Researcher: The target is an HTH luxR-type domain-containing protein from Cyanobacteriota: MSTVGTPYLLVILEDRYQSTQNLAIAEVDKYRLTRREAEVWLLRRANYSRKDIAAELCISLDTVKKHLKNIHAKQEMTLYME

The starting antibody Fv, numbered sequentially along its heavy (H:) and light (L:) chains, is: VH: EVQLVESGGGLVKPGGSLKLSCTASGFTFRKSNMSWVRQTPEKRLEWVAFIMSVGNTTYYPDTVKGRFTISRDNAENTLYLQMSSLKSEDTAIYYCARYDQDDNLYWGLGTTLTVSS VL: DIQMTQSPSSLSASLGGRVTITCKASQDIDSYLAWYQHKPGKGPRLLIHYASSLQPGIPSRFSGSGSGRDYSFSISNLEPEDVATYYCLQYRFLDSFGAGTKLELK

Backbone model:
């Protein structure tokens, strides 16, 4: 990442976070996610890869996969109960 | 060693405004979730603002929503709490708090806000 | 919004004794519960996280247990240094605290 490109990339990423926040916040509440699950989900909804989520949150790739599995299970539970 | 130093407390009249600061060291500030927590004169602890490192997403309880704003300056390793429309029930010791990777909460020493006539 | 009901509000106990404090959550918090010790003039000190995990450096006479909505915290072999106010904190997503329990010695 060059010094010329760094501010541009950060602005683009911040825009994507803001544009998805209302939808992602509603999903966090709807699925009753934990704080860690919410962080993973917000990044996932901003199209971060599993590897990039792990790097950003300073957790292992296996931990990210576990959180995504738990999120998907909670989505499925919510669907069955509607 | 993690250090959190709050400042900016004082005496304010009802309806007034005040901005608290918290300087941080000993951890990667920009990647840490942060909160403000207050202790009332009745010794109750109340969460009053939370900011996630992801997207700088902010959350507030209904008691302060619309009156308090949490913000951060990652270049200066500083957390802020802007308070407006202050009420007597906002009188408290305000703590800056940091979450580690296991969501354990670490606290500063606090700064005192008194709201009275 | 998760409400925490902490009991009792105060305790008086003898040196060497044992005390137990409880917290009940308004909904399932999946063991995302911590116990803090707070003394005047200092920031709160984390004793136990994730319901039962003792922090490094905290004596084993402190313990925690529980799951779901119901949690307990105990101190055995009470010492003078244990005089403090104790709080539970749920942190499943947004934080909320119990009202606190003031511990005094007889």
């Amino acid at each position: 990442m060059s010094t010329v490109g760094t501010p541009y990339l950060l602005v683009i990423l911040e825009d994507r976070y803001q544009s998805t926040q209302n939808l992602a916040i509603a999903e966090v509440d709807k699925y009753r996610l934990t704080r860690r699950e919410a962080e993973v989900w917000l990044l996932r909804r901003a199209n971060y890869s599993r590897k990039d989520i792990a790097a950003e949150l300073c957790i292992s790739l296996d931990t990210v996969k576990k959180h995504l599995k738990n999120i998907h299970a909670k989505q499925e539970m919510t669907l069955y109960m509607e | 060693e993690v250090q959190l130093v709050e400042s900016g407390g004082g005496l304010v009249k009802p309806g007034g405004s005040l901005k608290l600061s918290c300087t941080a060291s000993g951890f990667t500030f920009r990647k840490s979730n942060m909160s403000w927590v207050r202790q009332t004169p009745e010794k109750r602890l109340e969460w009053v603002a939370f900011i996630m490192s992801v997207g700088n997403t902010t959350y507030y309880p209904d008691t302060v929503k619309g009156r308090f704003t949490i913000s951060r300056d990652n270049a200066e390793n500083t957390l802020y709490l802007q308070m407006s429309s202050l009420k007597s029930e906002d009188t408290a010791i305000y703590y800056c708090a940091r979450y580690d990777q296991d969501d354990n909460l670490y606290w500063g020493l606090g700064t005192t806000l008194t709201v009275s006539s | 919004d998760i409400q925490m009901t902490q009991s009792p509000s105060s305790l008086s106990a003898s040196l060497g004794g044992r005390v137990t404090i409880t917290c009940k959550a308004s909904q399932d918090i999946d063991s995302y519960l911590a116990w803090y010790q707070h003394k005047p003039g200092k920031g709160p000190r984390l004793l136990i996280h994730y319901a039962s995990s003792l922090q490094p450096g905290i004596p084993s006479r402190f313990s925690g247990s529980g799951s779901g909505r119901d949690y307990s915290f105990s101190i055995s072999n009470l010492e003078p240094e244990d005089v403090a106010t104790y709080y539970c904190l749920q942190y499943r997503f947004l934080d909320s605290f119990g009202a606190g329990t003031k511990l005094e010695l007889k």

Modeller: Every structure and outcome here reflects a computed view of the interface, not a laboratory measurement.

Researcher: What does H:T57I do to affinity for the target?

Modeller: It raises predicted affinity and becomes the parent sequence. In CDR-H2, H:T57 rests against target I25, while isoleucine also reaches target L42, which H:M52 stops touching. A nonpolar side chain probably suits these helical residues better. Elsewhere, L:R92 comes near the like-charged target K74.

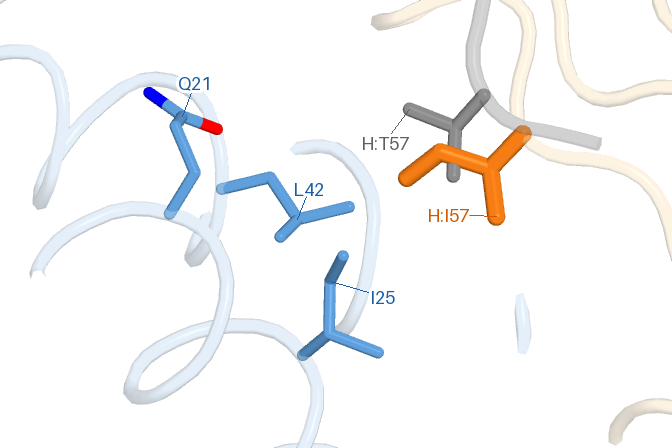
H:T57I, with the old side chain gray, the new one orange, and target Q21, I25 and L42 blue. The close-ups each come from a single predicted structure, whose polar contacts are dashed; the description keeps to bonds found in a majority of the models.

Researcher: With H:Y99V, would the binder hold on more firmly?

Modeller: No, far less firmly, according to the prediction. H:Y99 in CDR-H3 lies against target R35, and with valine no reliable pose emerges. The arginine may need that broad aromatic surface.

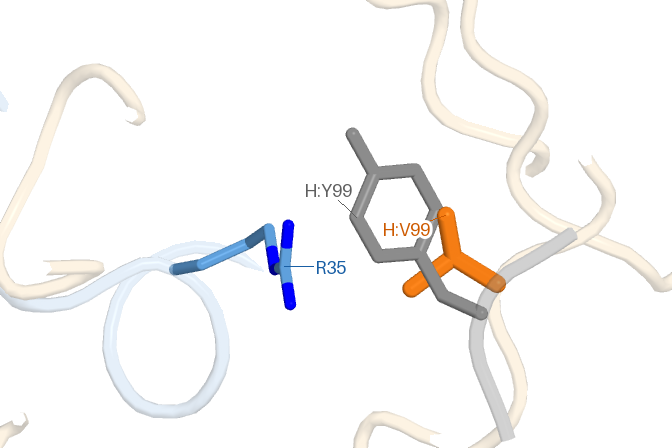
H:Y99V beside target R35.

Researcher: Say what H:S53N does to the interaction.

Modeller: It greatly loosens the modelled interaction. H:S53 in CDR-H2 only grazes target E39, yet asparagine leaves the binder's placement uncertain. So faint a contact doesn't explain the loss.

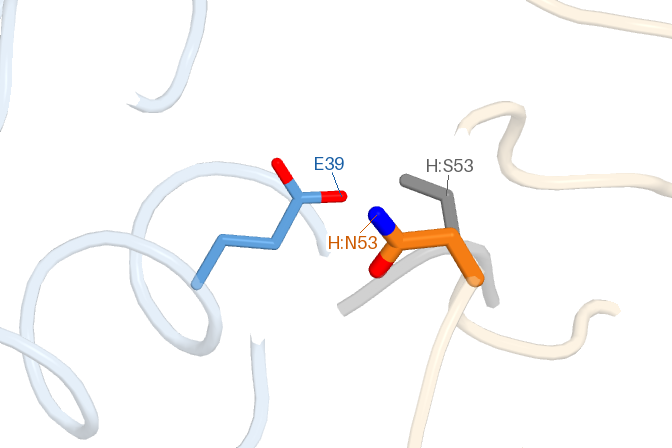
H:S53N beside target E39.

Researcher: Does H:Y59R compromise recognition?

Modeller: Yes, predicted recognition suffers badly. H:Y59 in CDR-H2 hardly reaches target I25, and the arginine design has no dependable pose. Charge may be unwelcome near isoleucine, but the contacts don't settle it.

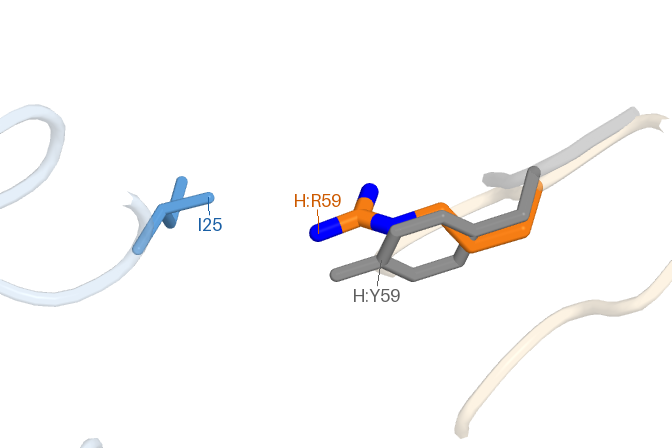
H:Y59R overlaid on the parent pose, with target I25.

Researcher: What does L:R92Y do to affinity?

Modeller: It raises computed affinity and joins H:T57I in the parent sequence. In CDR-L3, L:R92 sits against target R32 and T34 and hydrogen-bonds to the backbones of R32 and R35, but puts positive charge near K74. Tyrosine keeps that packing and bonding, adds contact with target L33, and hydrogen-bonds to K74. L:Q27 and the L:D28 backbone also gain hydrogen bonds to target R32. Trading repulsion for a bond likely helps.

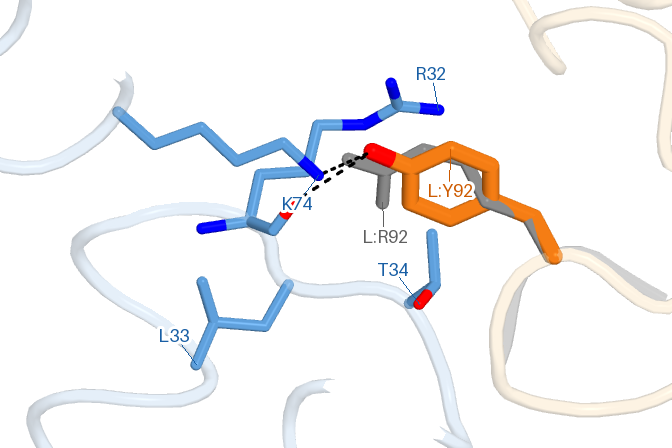
L:R92Y with target R32, L33, T34 and K74.

Researcher: Would H:V54K give a firmer hold?

Modeller: No, a much weaker one is expected. H:V54 in CDR-H2 nestles against target E39, L42 and L43, whereas lysine yields no trustworthy pose. Despite the nearby glutamate, a long, charged side chain probably fits poorly against the leucines.

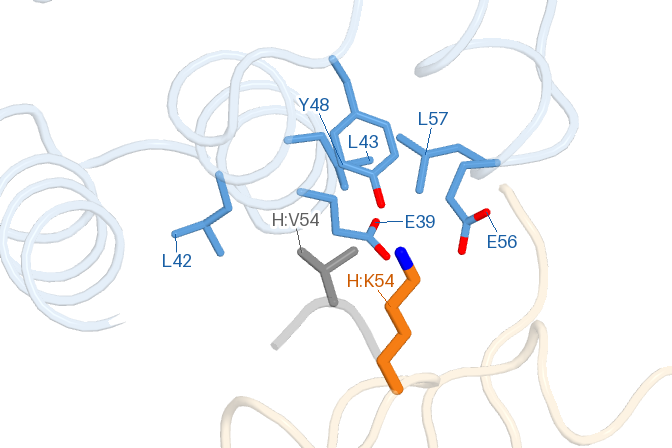
H:V54K overlaid on the parent pose, with target residues including E39, L42 and L43.

Researcher: Say what L:Y92W does to the interaction.

Modeller: It loosens the predicted interaction sharply, so tyrosine stays. Tryptophan touches target T34 and K74 but loses the packing against R32 and L33 and the hydrogen bonds to R32, R35 and K74. The bonds from H:K31 to target A55 and L:D28 to target R32 also go. The larger ring, lacking a hydroxyl, seems unable to sit as tyrosine does.

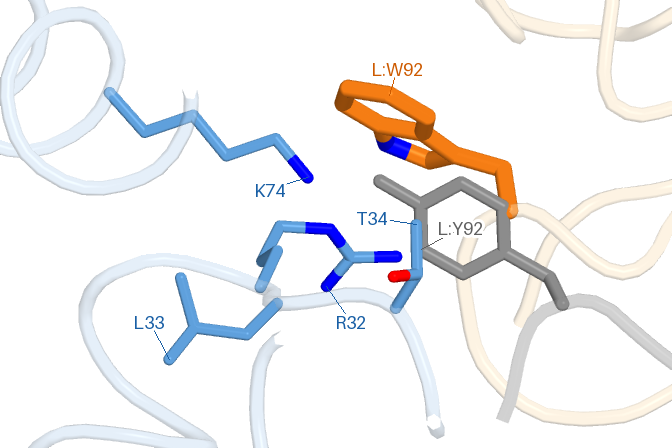
L:Y92W with target R32, L33, T34 and K74.

Researcher: Does L:D95N compromise recognition?

Modeller: Yes, severely in the prediction. L:D95 in CDR-L3 forms a salt bridge with target R35, and asparagine gives no settled pose. Because the side chains are similar in size, the lost charge is the likely cause.

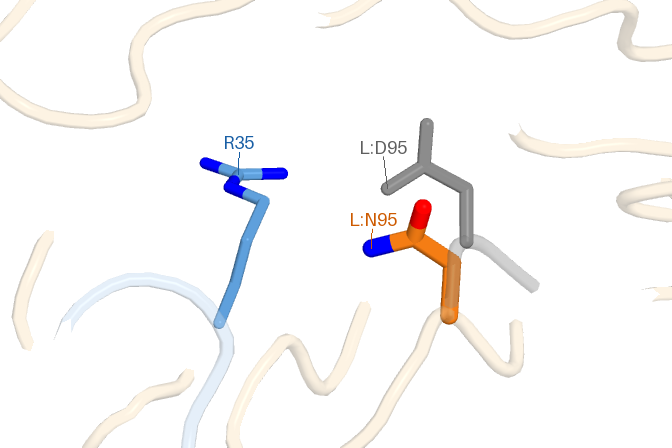
L:D95N beside target R35.

Researcher: How does L:Y32W affect affinity?

Modeller: It reduces predicted affinity steeply. L:Y32 in CDR-L1 leans on target T34, and the tryptophan design cannot be placed reliably. The bigger ring may not fit.

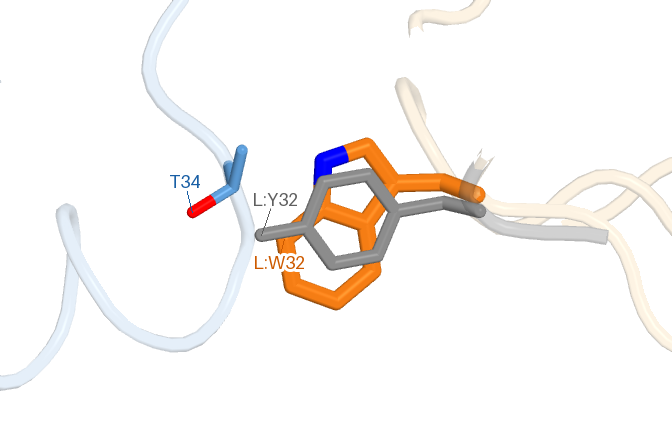
L:Y32W overlaid on the parent pose, with target T34.

Researcher: With L:D95Y, would the binder hold on more firmly?

Modeller: No, the computed hold is far weaker. Tyrosine cannot replace aspartate's salt bridge to target R35, and no convincing pose results. Small and large neutral replacements both fare badly, which points to a need for negative charge.

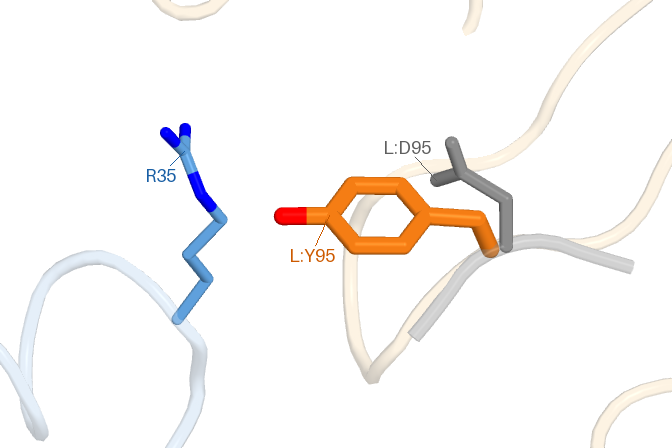
L:D95Y beside target R35.

Researcher: Say what L:Y32H does to the interaction.

Modeller: Nothing notable; the predicted interaction holds, and the parent sequence keeps tyrosine. Histidine only brushes target T34, where tyrosine packs against it. This position apparently tolerates a smaller ring much better than a larger one.

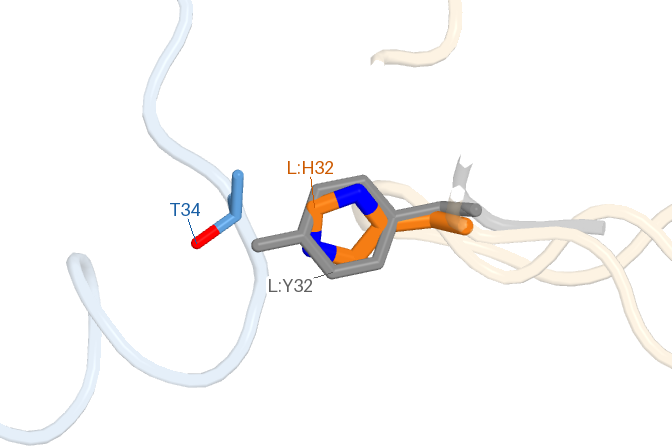
L:Y32H beside target T34.

Researcher: Does H:Q101S compromise recognition?

Modeller: No, modelled recognition is about the same, and the mutation isn't kept. H:Q101 in CDR-H3 hydrogen-bonds to target R36 through its own backbone, and to the target C58 backbone through its side chain. Serine retains only the R36 bond, suggesting that the C58 bond adds little.

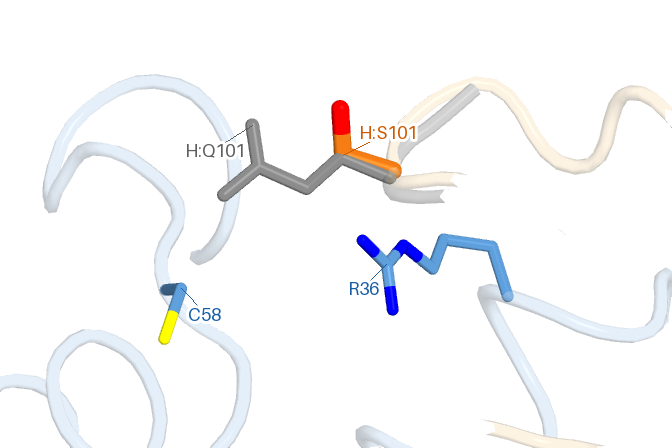
H:Q101S with target R36 and C58.

Researcher: What does H:D103L do to affinity?

Modeller: It greatly reduces expected affinity. H:D103 in CDR-H3 forms a salt bridge with target R35, though it lies near the like-charged E39. Leucine removes the charge and leaves no credible pose, so the bridge probably outweighs any repulsion.

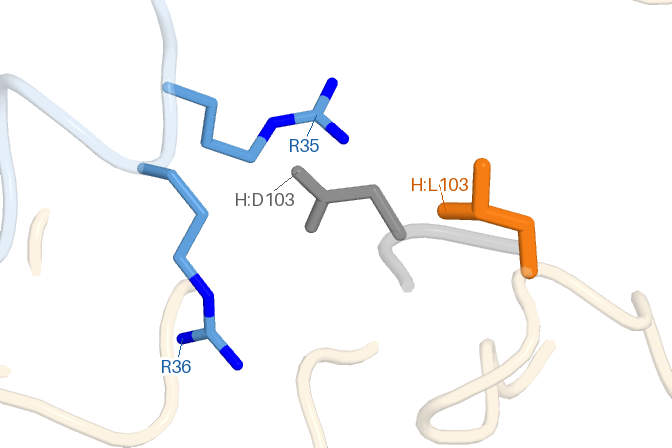
H:D103L overlaid on the parent pose, with target R35 and R36.

Researcher: Would L:D28R give a firmer hold?

Modeller: No, the predicted hold is about as firm as before, so aspartate stays. Either residue at this CDR-L1 position bonds to target R32 through its own backbone, which may be why reversing the charge matters little.

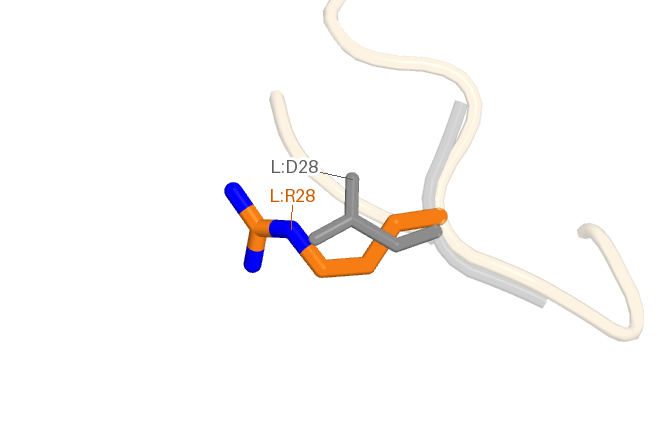
L:D28R, with no target residue close enough to be drawn.

Researcher: Say what H:Q101N does to the interaction.

Modeller: The computed interaction hardly changes, and glutamine stays. Like serine, asparagine keeps the backbone bond to target R36 and drops the bond to target C58, which again looks dispensable.

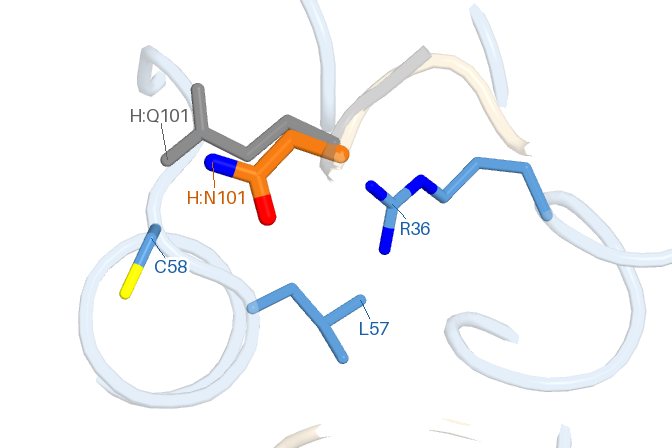
H:Q101N with target R36, L57 and C58.

Researcher: Does H:G55F compromise recognition?

Modeller: No, predicted recognition improves, and the mutation enters the parent sequence. H:G55 in CDR-H2 just skims target Q21, while phenylalanine lies across target L42, L43 and A46. H:M52 also regains its contact with L42. Covering this nonpolar helical surface plausibly explains the gain.

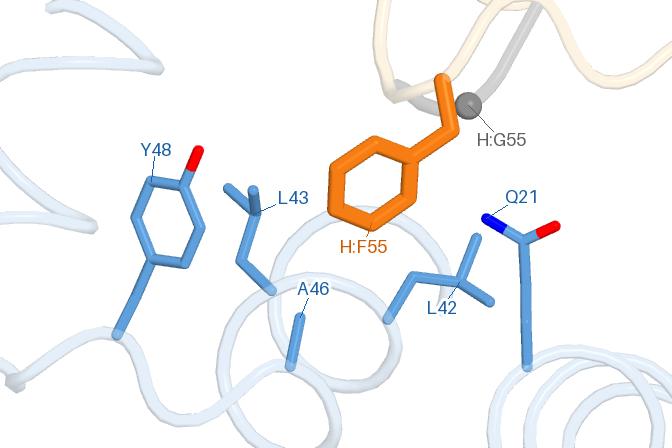
H:G55F with target Q21, L42, L43, A46 and Y48.

Researcher: Which design is best overall?

Modeller: The one combining H:T57I, H:G55F and L:R92Y. It has a confidently modelled interface and is predicted to bind far better than the start: VH: EVQLVESGGGLVKPGGSLKLSCTASGFTFRKSNMSWVRQTPEKRLEWVAFIMSVFNITYYPDTVKGRFTISRDNAENTLYLQMSSLKSEDTAIYYCARYDQDDNLYWGLGTTLTVSS VL: DIQMTQSPSSLSASLGGRVTITCKASQDIDSYLAWYQHKPGKGPRLLIHYASSLQPGIPSRFSGSGSGRDYSFSISNLEPEDVATYYCLQYYFLDSFGAGTKLELK

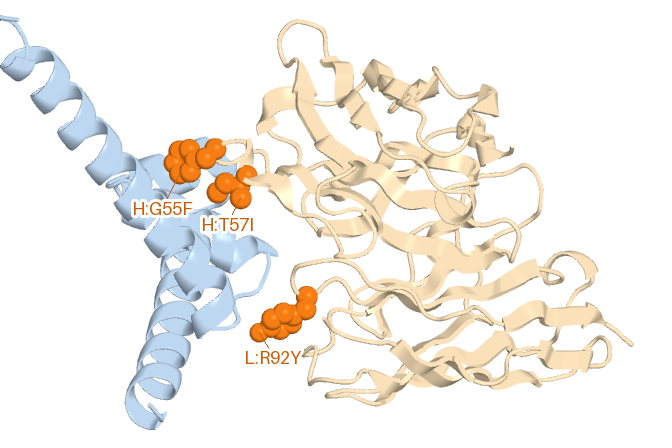
The whole final complex, with the target pale blue, the binder pale orange and the mutated side chains as orange spheres.

Researcher: What does this target want from a binder?

Modeller: The predictions favor surrounding target R35 with negative charge from H:D103 and L:D95 and an aromatic ring at H:Y99. H:F50 and L:F93 also flank that arginine, though their contributions are untested.

They favor nonpolar CDR-H2 side chains, H:V54, H:F55 and H:I57, over the patch formed by target I25, L42, L43 and A46. Along the target loop from R32 to T34, they prefer L:Y92, whose ring packs there while its hydroxyl can bond to target K74. Side chains appear freer to vary at H:Q101 and L:D28, where the backbone makes a hydrogen bond.

They argue against neutralizing either aspartate at target R35, shrinking H:Y99 to valine, putting lysine at H:V54, or enlarging L:Y32 or L:Y92 to tryptophan. H:S53N and H:Y59R fare badly too, so a faint contact doesn't make a position safe to change.